# Editing a minibinder against a PilZ domain-containing protein

Our target was a PilZ domain-containing protein from Alphaproteobacteria.

Target sequence: MTDSGSDREIVPQALGGRKEARLVSVFTVRIVWVDMSYSCHGRLRDVSPGGARIVAEGGEKPRGDIHLLANLPGEAEPRRIDAKLRWQVGETLGVRFEPAITLELLHALAGLDGPPPN

Starting binder: SPYLRKLLSSLKILLSQSKEFKEYVENGPDAGSKSSLEAVADFDENIEETKNAIKEVEELLAQ

Backbone model:
């Protein structure tokens, strides 16, 4: 006995639209400041469609626009994610993605495979 | 749903970690600074959204 109606691809509203629920992440990225020619490595601690918290090597970071370079499994080139630094506390950065990332990328950064296909 | 259960697990872990980090910022050496206040505001919103997400996923799993 199968309930095919309940097996449909279901993506919680909390991950889409205007919702910004965060997921645990441990993904390693390179953080690149566009205007300052500065970069460093960072490790995500959480991620949502609209932003992330990153523990970054080094001391206090410049303000400004950044992008993240993420080397996803099975991809030859890193993904570029455009972002803006919102805040910094110690070695931890809060960033906002502009634009928001796709659910595919969100799941990859959070170590999830995404919802099953229909 | 294996997907929804993995998602629920991540959300629950994050809720706990987010509360801990918020307390760390509020009790840290830069408490009250502009950057720390922005971080606290960010986590206040994210904690509430995470609670709502947990409830939604639990409801989906109950169907």
């Amino acid at each position: 006995m199968t309930d095919s109606g309940s097996d449909r691809e279901i993506v919680p509203q909390a991950l889409g639209g205007r919702k910004e629920a965060r997921l645990v992440s441990v993904f390693t990225v390179r953080i690149v400041w566009v205007d300052m020619s500065y970069s460093c490595h960072g490790r995500l601690r959480d991620v949502s469609p609209g932003g992330a918290r990153i523990v970054a090597e080094g001391g206090e970071k410049p303000r400004g626009d950044i992008h993240l370079l993420a080397n996803l499994p099975g991809e030859a080139e890193p993904r570029r994610i455009d972002a803006k630094l919102r805040w910094q506390v110690g070695e931890t950065l809060g960033v906002r993605f502009e634009p928001a990332i796709t659910l595919e990328l969100l799941h990859a950064l959070a170590g999830l495979d995404g919802p099953p296909p229909n | 749903s294996p997907y929804l259960r993995k998602l629920l697990s991540s959300l629950k872990i994050l809720l706990s970690q987010s509360k801990e980090f918020k307390e760390y910022v509020e009790n840290g050496p830069d408490a009250g600074s502009k950057s720390s206040l922005e971080a606290v505001a960010d986590f206040d919103e994210n904690i509430e959204e995470t609670k709502n997400a947990i409830k939604e996923v639990e409801e989906l799993l109950a169907q």

Every structure and outcome you'll meet here was predicted by computer, not measured.

## Asp42Glu/Phe43Tyr

We began on the binder's second helix. Asp42 formed salt bridges with the target's Arg22 and Arg86 and a hydrogen bond with Trp87, while Phe43 lay against Arg53 and Trp87.

The variant scored above the start and became the best design so far. Glu42 kept the bonds to Arg22 and Trp87 but lost Arg86. Tyr43 added hydrogen bonds to the target's Arg22, Asp46 and Arg53. A hydroxyl plausibly suited that polar patch, though either edit could have brought the gain.

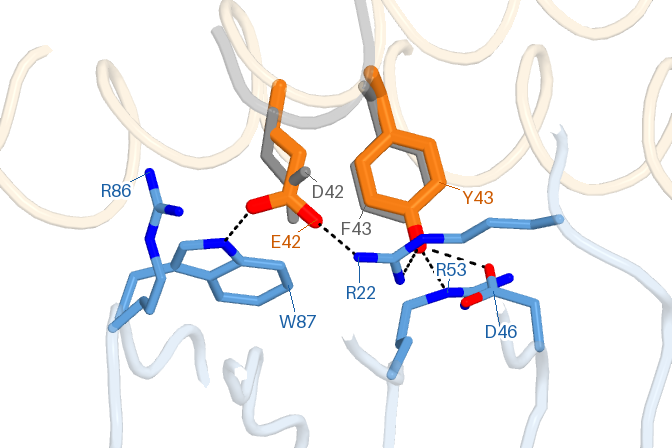
Asp42Glu/Phe43Tyr near target Arg22, Asp46, Arg53, Arg86 and Trp87, with old side chains gray, new ones orange and target residues blue. These views use one predicted model apiece and draw its polar contacts as dashes; a bond that most other predictions lack is treated as absent in the text.

## Leu7Phe/Glu38Phe

Leu7, on the first helix, nestled against the target's Pro12, Leu15 and Leu23. Glu38, on the second, touched Trp87.

The modelled interaction got weaker. Phe38 still met Trp87, but Phe7 traded Pro12 for Val11, and the binder's Tyr3 lost the target's His107. The ring at 7 may have displaced that end of the helix.

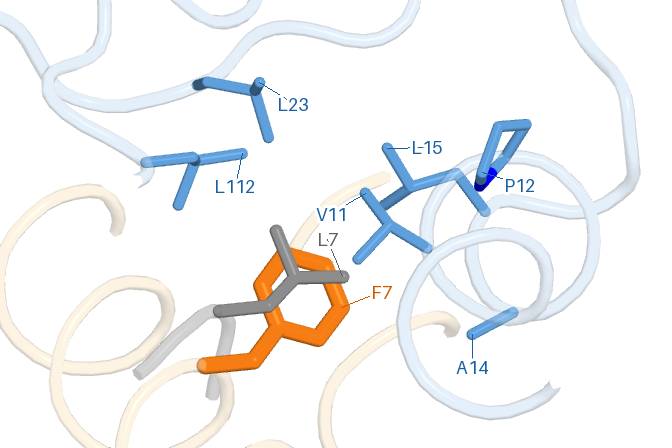
Leu7Phe beside target Val11, Pro12, Leu15 and Leu23.

## Tyr24Trp/Glu42Arg

The binder's Tyr24 only grazed the target's Val89, whereas Glu42 bonded with Arg22 and Trp87.

This variant scored far below the best design so far, with no reliable placement on the target. A positive charge facing the target's Arg22 was the natural suspect, although Trp24 could have contributed.

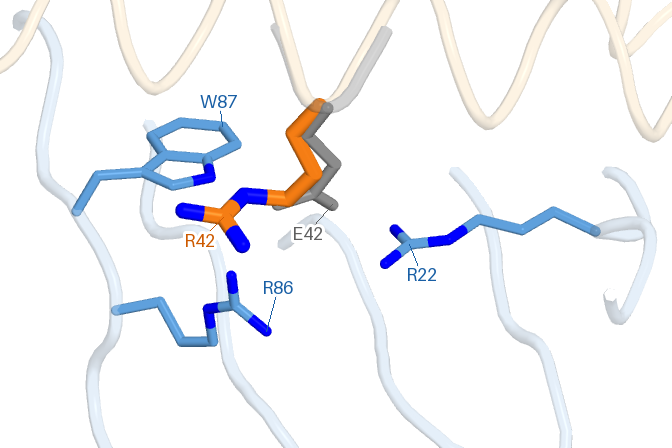
Glu42Arg, laid onto the earlier design's pose, with target Arg22, Arg86 and Trp87.

## Ile13Val/Glu42Tyr

Here Ile13, a first-helix contact with the target's Val24, was shortened, and Glu42, the partner of Arg22, became aromatic.

The pair was far inferior by the score, and its position on the target was uncertain. Tyrosine may have been too bulky there, but we couldn't separate that from the edit at 13.

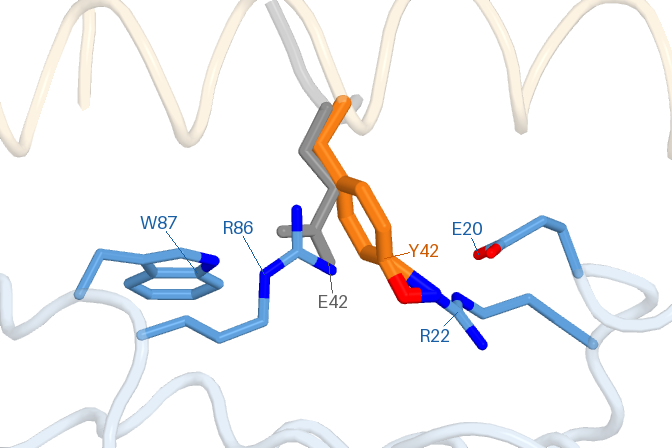
Glu42Tyr near target Glu20, Arg22, Arg86 and Trp87.

## Glu56Asp

Late in the second helix, Glu56 touched the target's Pro12 and hydrogen-bonded to the backbone of Gln13 and Ala14.

With one carbon fewer, the modelled interaction got weaker. Asp56 held no lasting contact. The charge was the same, so reach was probably what mattered.

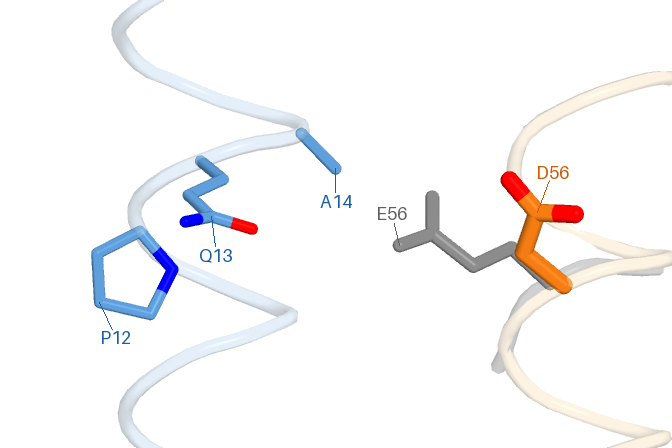
Glu56Asp beside target Pro12, Gln13 and Ala14.

## Phe21Ile

Phe21, on the first helix, rested against the target's Arg53, Trp87 and Thr92.

Isoleucine scored far below it. Ile21 touched Arg45 instead, and the binder's Tyr43 lost its bond to the target's Asp46. Being hydrophobic apparently wasn't enough; a flat ring likely fitted better among arginine and tryptophan side chains.

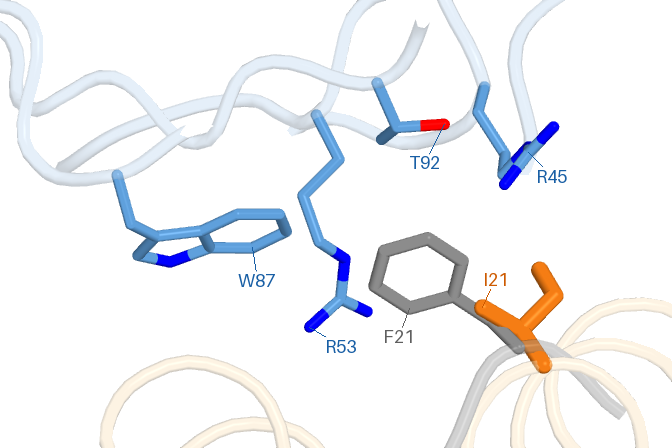
Phe21Ile with target Arg45, Arg53, Trp87 and Thr92.

## Glu42Lys/Asn46Trp

Glu42 paired with the target's Arg22, which the binder's Asn46, a turn further along, just brushed.

The modelled interaction got much weaker, and no trustworthy pose emerged. Charge repulsion from lysine, crowding from tryptophan, or both could explain it.

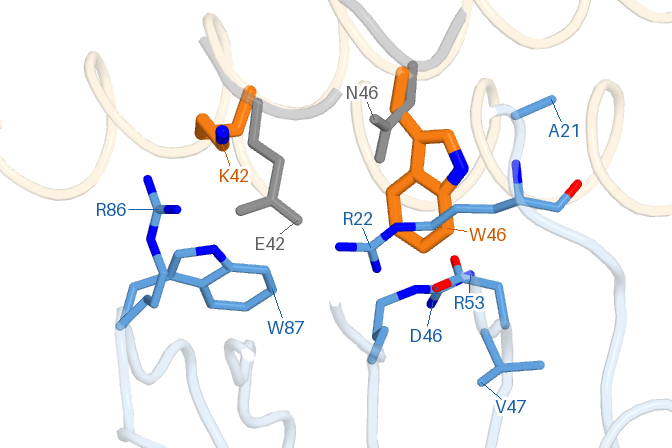
Glu42Lys/Asn46Trp, laid onto the earlier design's pose, near target Arg22, Asp46, Arg53 and Trp87.

## Leu11Ser/Phe21Tyr

Both edits fell on the first helix, where Leu11 touched the target's Leu23 and Phe21 met Arg53, Trp87 and Thr92.

The variant scored far below the best design so far. Ser11 made no steady contact, and Tyr21 left those three partners to hydrogen-bond with Arg45. Two hydrophobic contacts had changed at once, and either might have been costly.

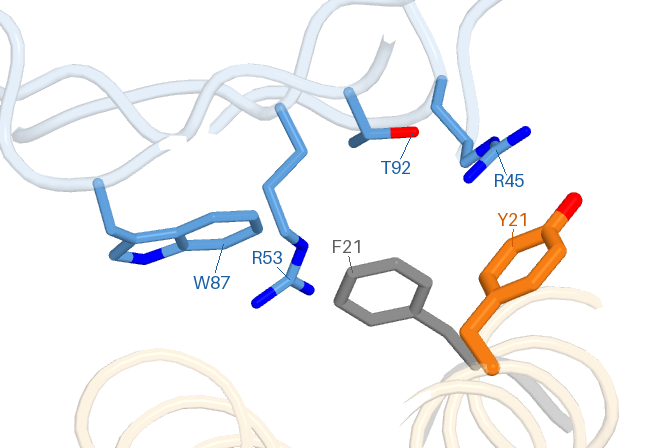
Phe21Tyr with target Arg45, Arg53, Trp87 and Thr92.

## Ala39Pro

Ala39 sat in the second helix, against the target's Trp87.

Proline was inferior by the score. It still touched Trp87, but the binder's Leu7 lost the target's Leu23. Proline cannot donate a backbone hydrogen bond, so it may have distorted the helix.

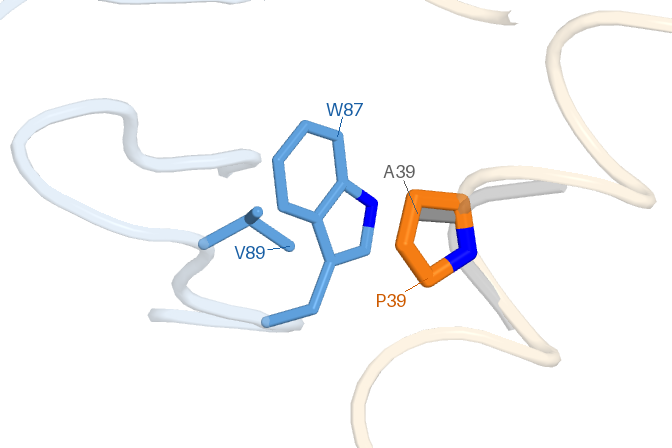
Ala39Pro beside target Trp87 and Val89.

## Phe21Trp/Glu42Asp

Next, the ring facing the target's Arg53, Trp87 and Thr92 grew, and the acid facing Arg22 shrank.

The score was about unchanged, so we kept neither edit. Trp21 moved to Arg45, while Asp42 formed salt bridges with the target's Arg22, Arg53 and Arg86, though it lay near the like-charged Glu20. Gains and losses may have cancelled. Notice that leaving Phe21's original partners wasn't always costly.

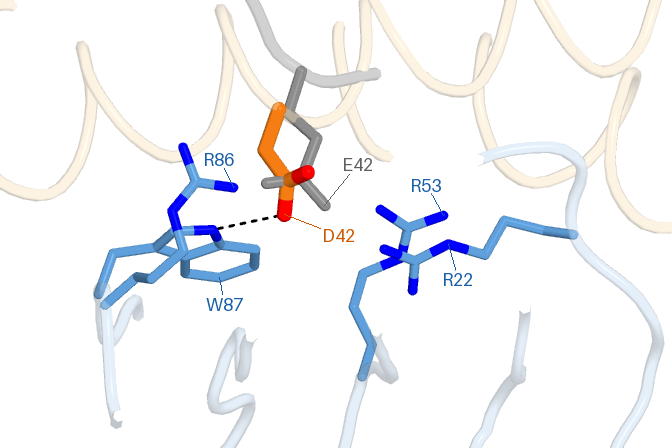
Glu42Asp with target Arg22, Arg53, Arg86 and Trp87.

## Ser35Trp/Glu42Asp

Ser35, on the second helix, hydrogen-bonded to the backbone of the target's Gln88. Glu42 again gave way to aspartate opposite Arg22.

This time the modelled interaction got weaker. Trp35 spread over the target's Arg63, Leu85, Arg86 and Trp87, and Asp42 regained Arg86. Perhaps the extra packing didn't repay the lost serine bond, though the shorter acid may also have cost something.

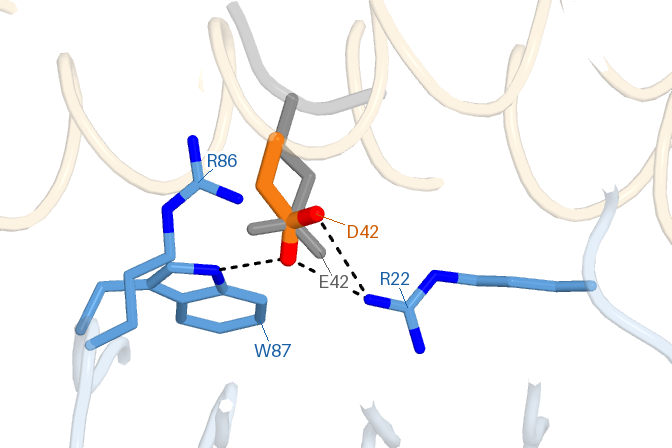
Glu42Asp near target Arg22, Arg86 and Trp87.

## Glu49Ser

Glu49, midway along the second helix, leaned on the target's Lys19.

Serine scored above it, giving a new best design so far. Ser49 hydrogen-bonded to the backbone of Lys19. A small polar group probably fitted this loop better, and removing an acid near the target's Glu20 may have helped.

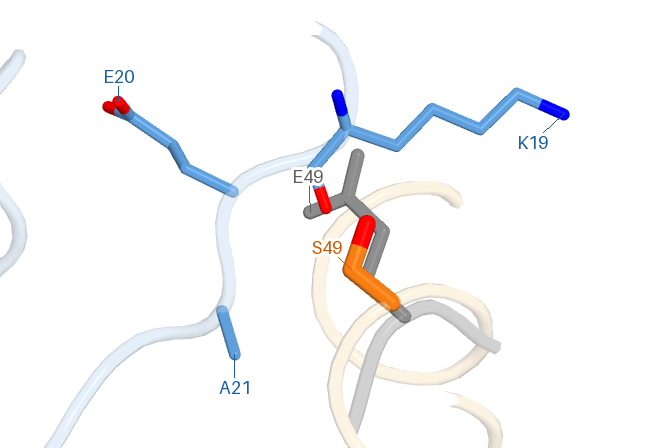
Glu49Ser beside target Lys19, Glu20 and Ala21.

## Leu11Tyr

Back on the first helix, Leu11 touched only the target's Leu23.

The variant scored about level with the best design so far and was set aside. Tyr11 reached the target's Ala21 and Arg22 as well as Leu23; the contacts didn't explain why that earned nothing.

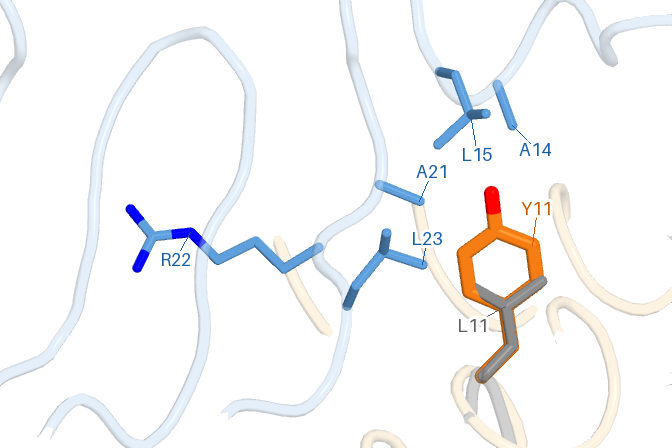
Leu11Tyr with target Ala21, Arg22 and Leu23.

## Phe21Glu/Glu42Phe

These edits swapped the ring beside the target's Arg53, Trp87 and Thr92 with the acid that paired with Arg22.

The result was far inferior by the score. The binder took a different pose, with Glu21 bridging to the target's Arg18, Arg22 and Arg53 but close to its Asp46, and Phe42 lying near Trp87 and Val95. The new salt bridges apparently couldn't replace the original fit.

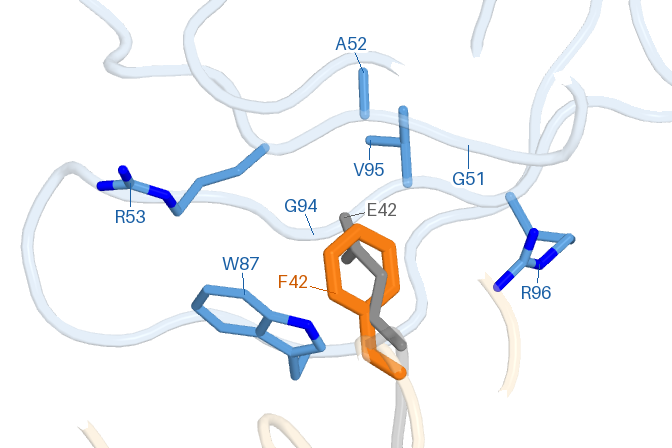
Glu42Phe, with the old binder laid onto the variant's pose, near target Ala52, Arg53, Trp87 and Val95.

## Glu48Ile

Glu48, on the second helix, had no regular partner on the target.

The score hardly moved, and the edit was dropped. Ile48 found no partner either, suggesting that this position lay outside the interface.

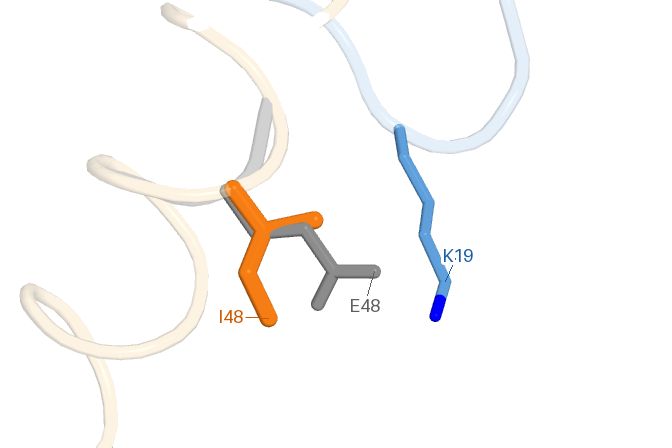
Glu48Ile with target Lys19.

## Leu11Tyr/Leu14Ala

These leucines sat a turn apart. Leu11 touched the target's Leu23, and Leu14 touched Arg22, Leu23 and Asp46.

The modelled interaction got stronger, and the pair joined the best design so far. Tyr11 covered the target's Ala21, Arg22 and Leu23, while the binder's Ala14 met Arg22, Leu23 and Val24. Elsewhere, the binder's Ser35 and Glu38 engaged the target's Arg63, though Ser49 lost its backbone bond.

Remember that Tyr11 alone had changed little. Alanine therefore seemed to make the difference, perhaps by making room for the ring, but it was never tried by itself.

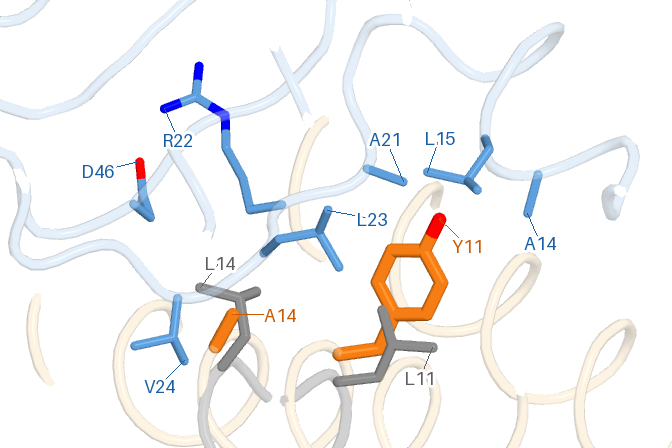
Leu11Tyr/Leu14Ala with target Ala21, Arg22, Leu23, Val24 and Asp46.

## Tyr3Phe/Glu42Ala

Tyr3, near the binder's N-terminus, hydrogen-bonded to the target's His107, and Glu42 still bonded with Arg22 and Trp87.

The variant was about equal by the score and wasn't kept. Phe3 lay against the target's Leu15 and His107, while Ala42 scarcely reached Trp87. Either those polar bonds were dispensable by now, or the new packing offset their loss.

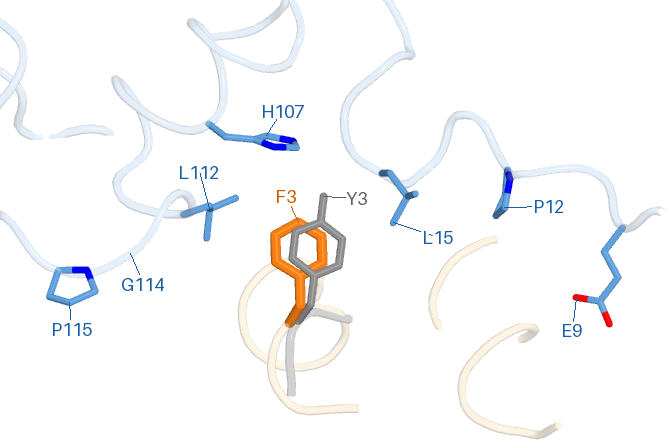
Tyr3Phe near target Pro12, Leu15, His107 and Leu112.

## Tyr43Ile

Tyr43 hydrogen-bonded to the target's Arg22, Asp46 and Arg53 and lay against Trp87.

The modelled interaction stayed much the same, and tyrosine was retained. Ile43 had no stable contact, but the binder's Asn46 gained hydrogen bonds to the target's Arg22 and Glu20 backbone, possibly compensating. Tyr43's network had looked more essential than it proved.

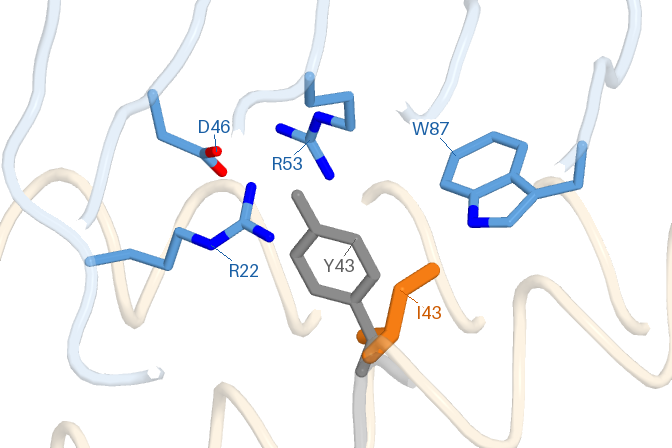
Tyr43Ile with target Arg22, Asp46, Arg53 and Trp87.

## What this target wants from a binder

The overall best design carried Leu11Tyr/Leu14Ala/Asp42Glu/Phe43Tyr/Glu49Ser. It scored far above the start, with a confidently predicted interface.

Final binder: SPYLRKLLSSYKIALSQSKEFKEYVENGPDAGSKSSLEAVAEYDENIESTKNAIKEVEELLAQ

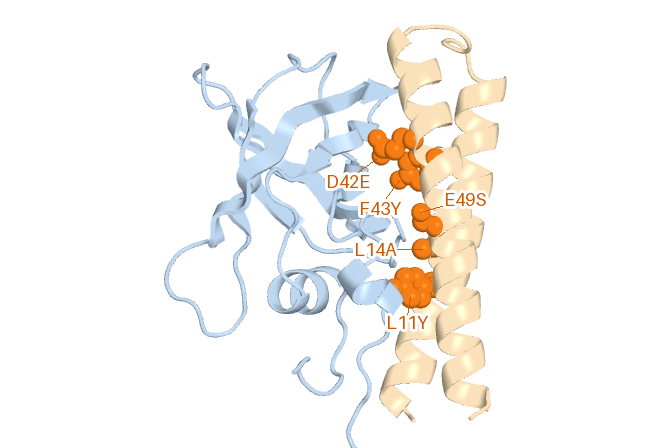
The final complex, with the target pale blue, the binder pale orange and side chains that differ from the start as orange spheres.

On the binder's first helix, the predictions favored keeping leucine at 7 and pairing tyrosine at 11 with alanine at 14, over the target's Ala21 to Val24 loop. They favored phenylalanine at 21, against the target's Arg53, Trp87 and Thr92. Isoleucine there was very costly, and only tryptophan, paired with Asp42, held level.

On the second helix, they favored small residues at 35, 39 and 49, and glutamate at 56, long enough to reach the target's backbone. An acid at 42 and tyrosine at 43 suited the arginine-rich patch around the target's Trp87, although neither appeared indispensable.

The predictions argued against proline at 39, a shorter acid at 56, and positive or aromatic side chains at 42, though those last were only tested alongside other edits. Above all, they favored side chains that fitted their neighbours, since extra contacts alone often brought no gain.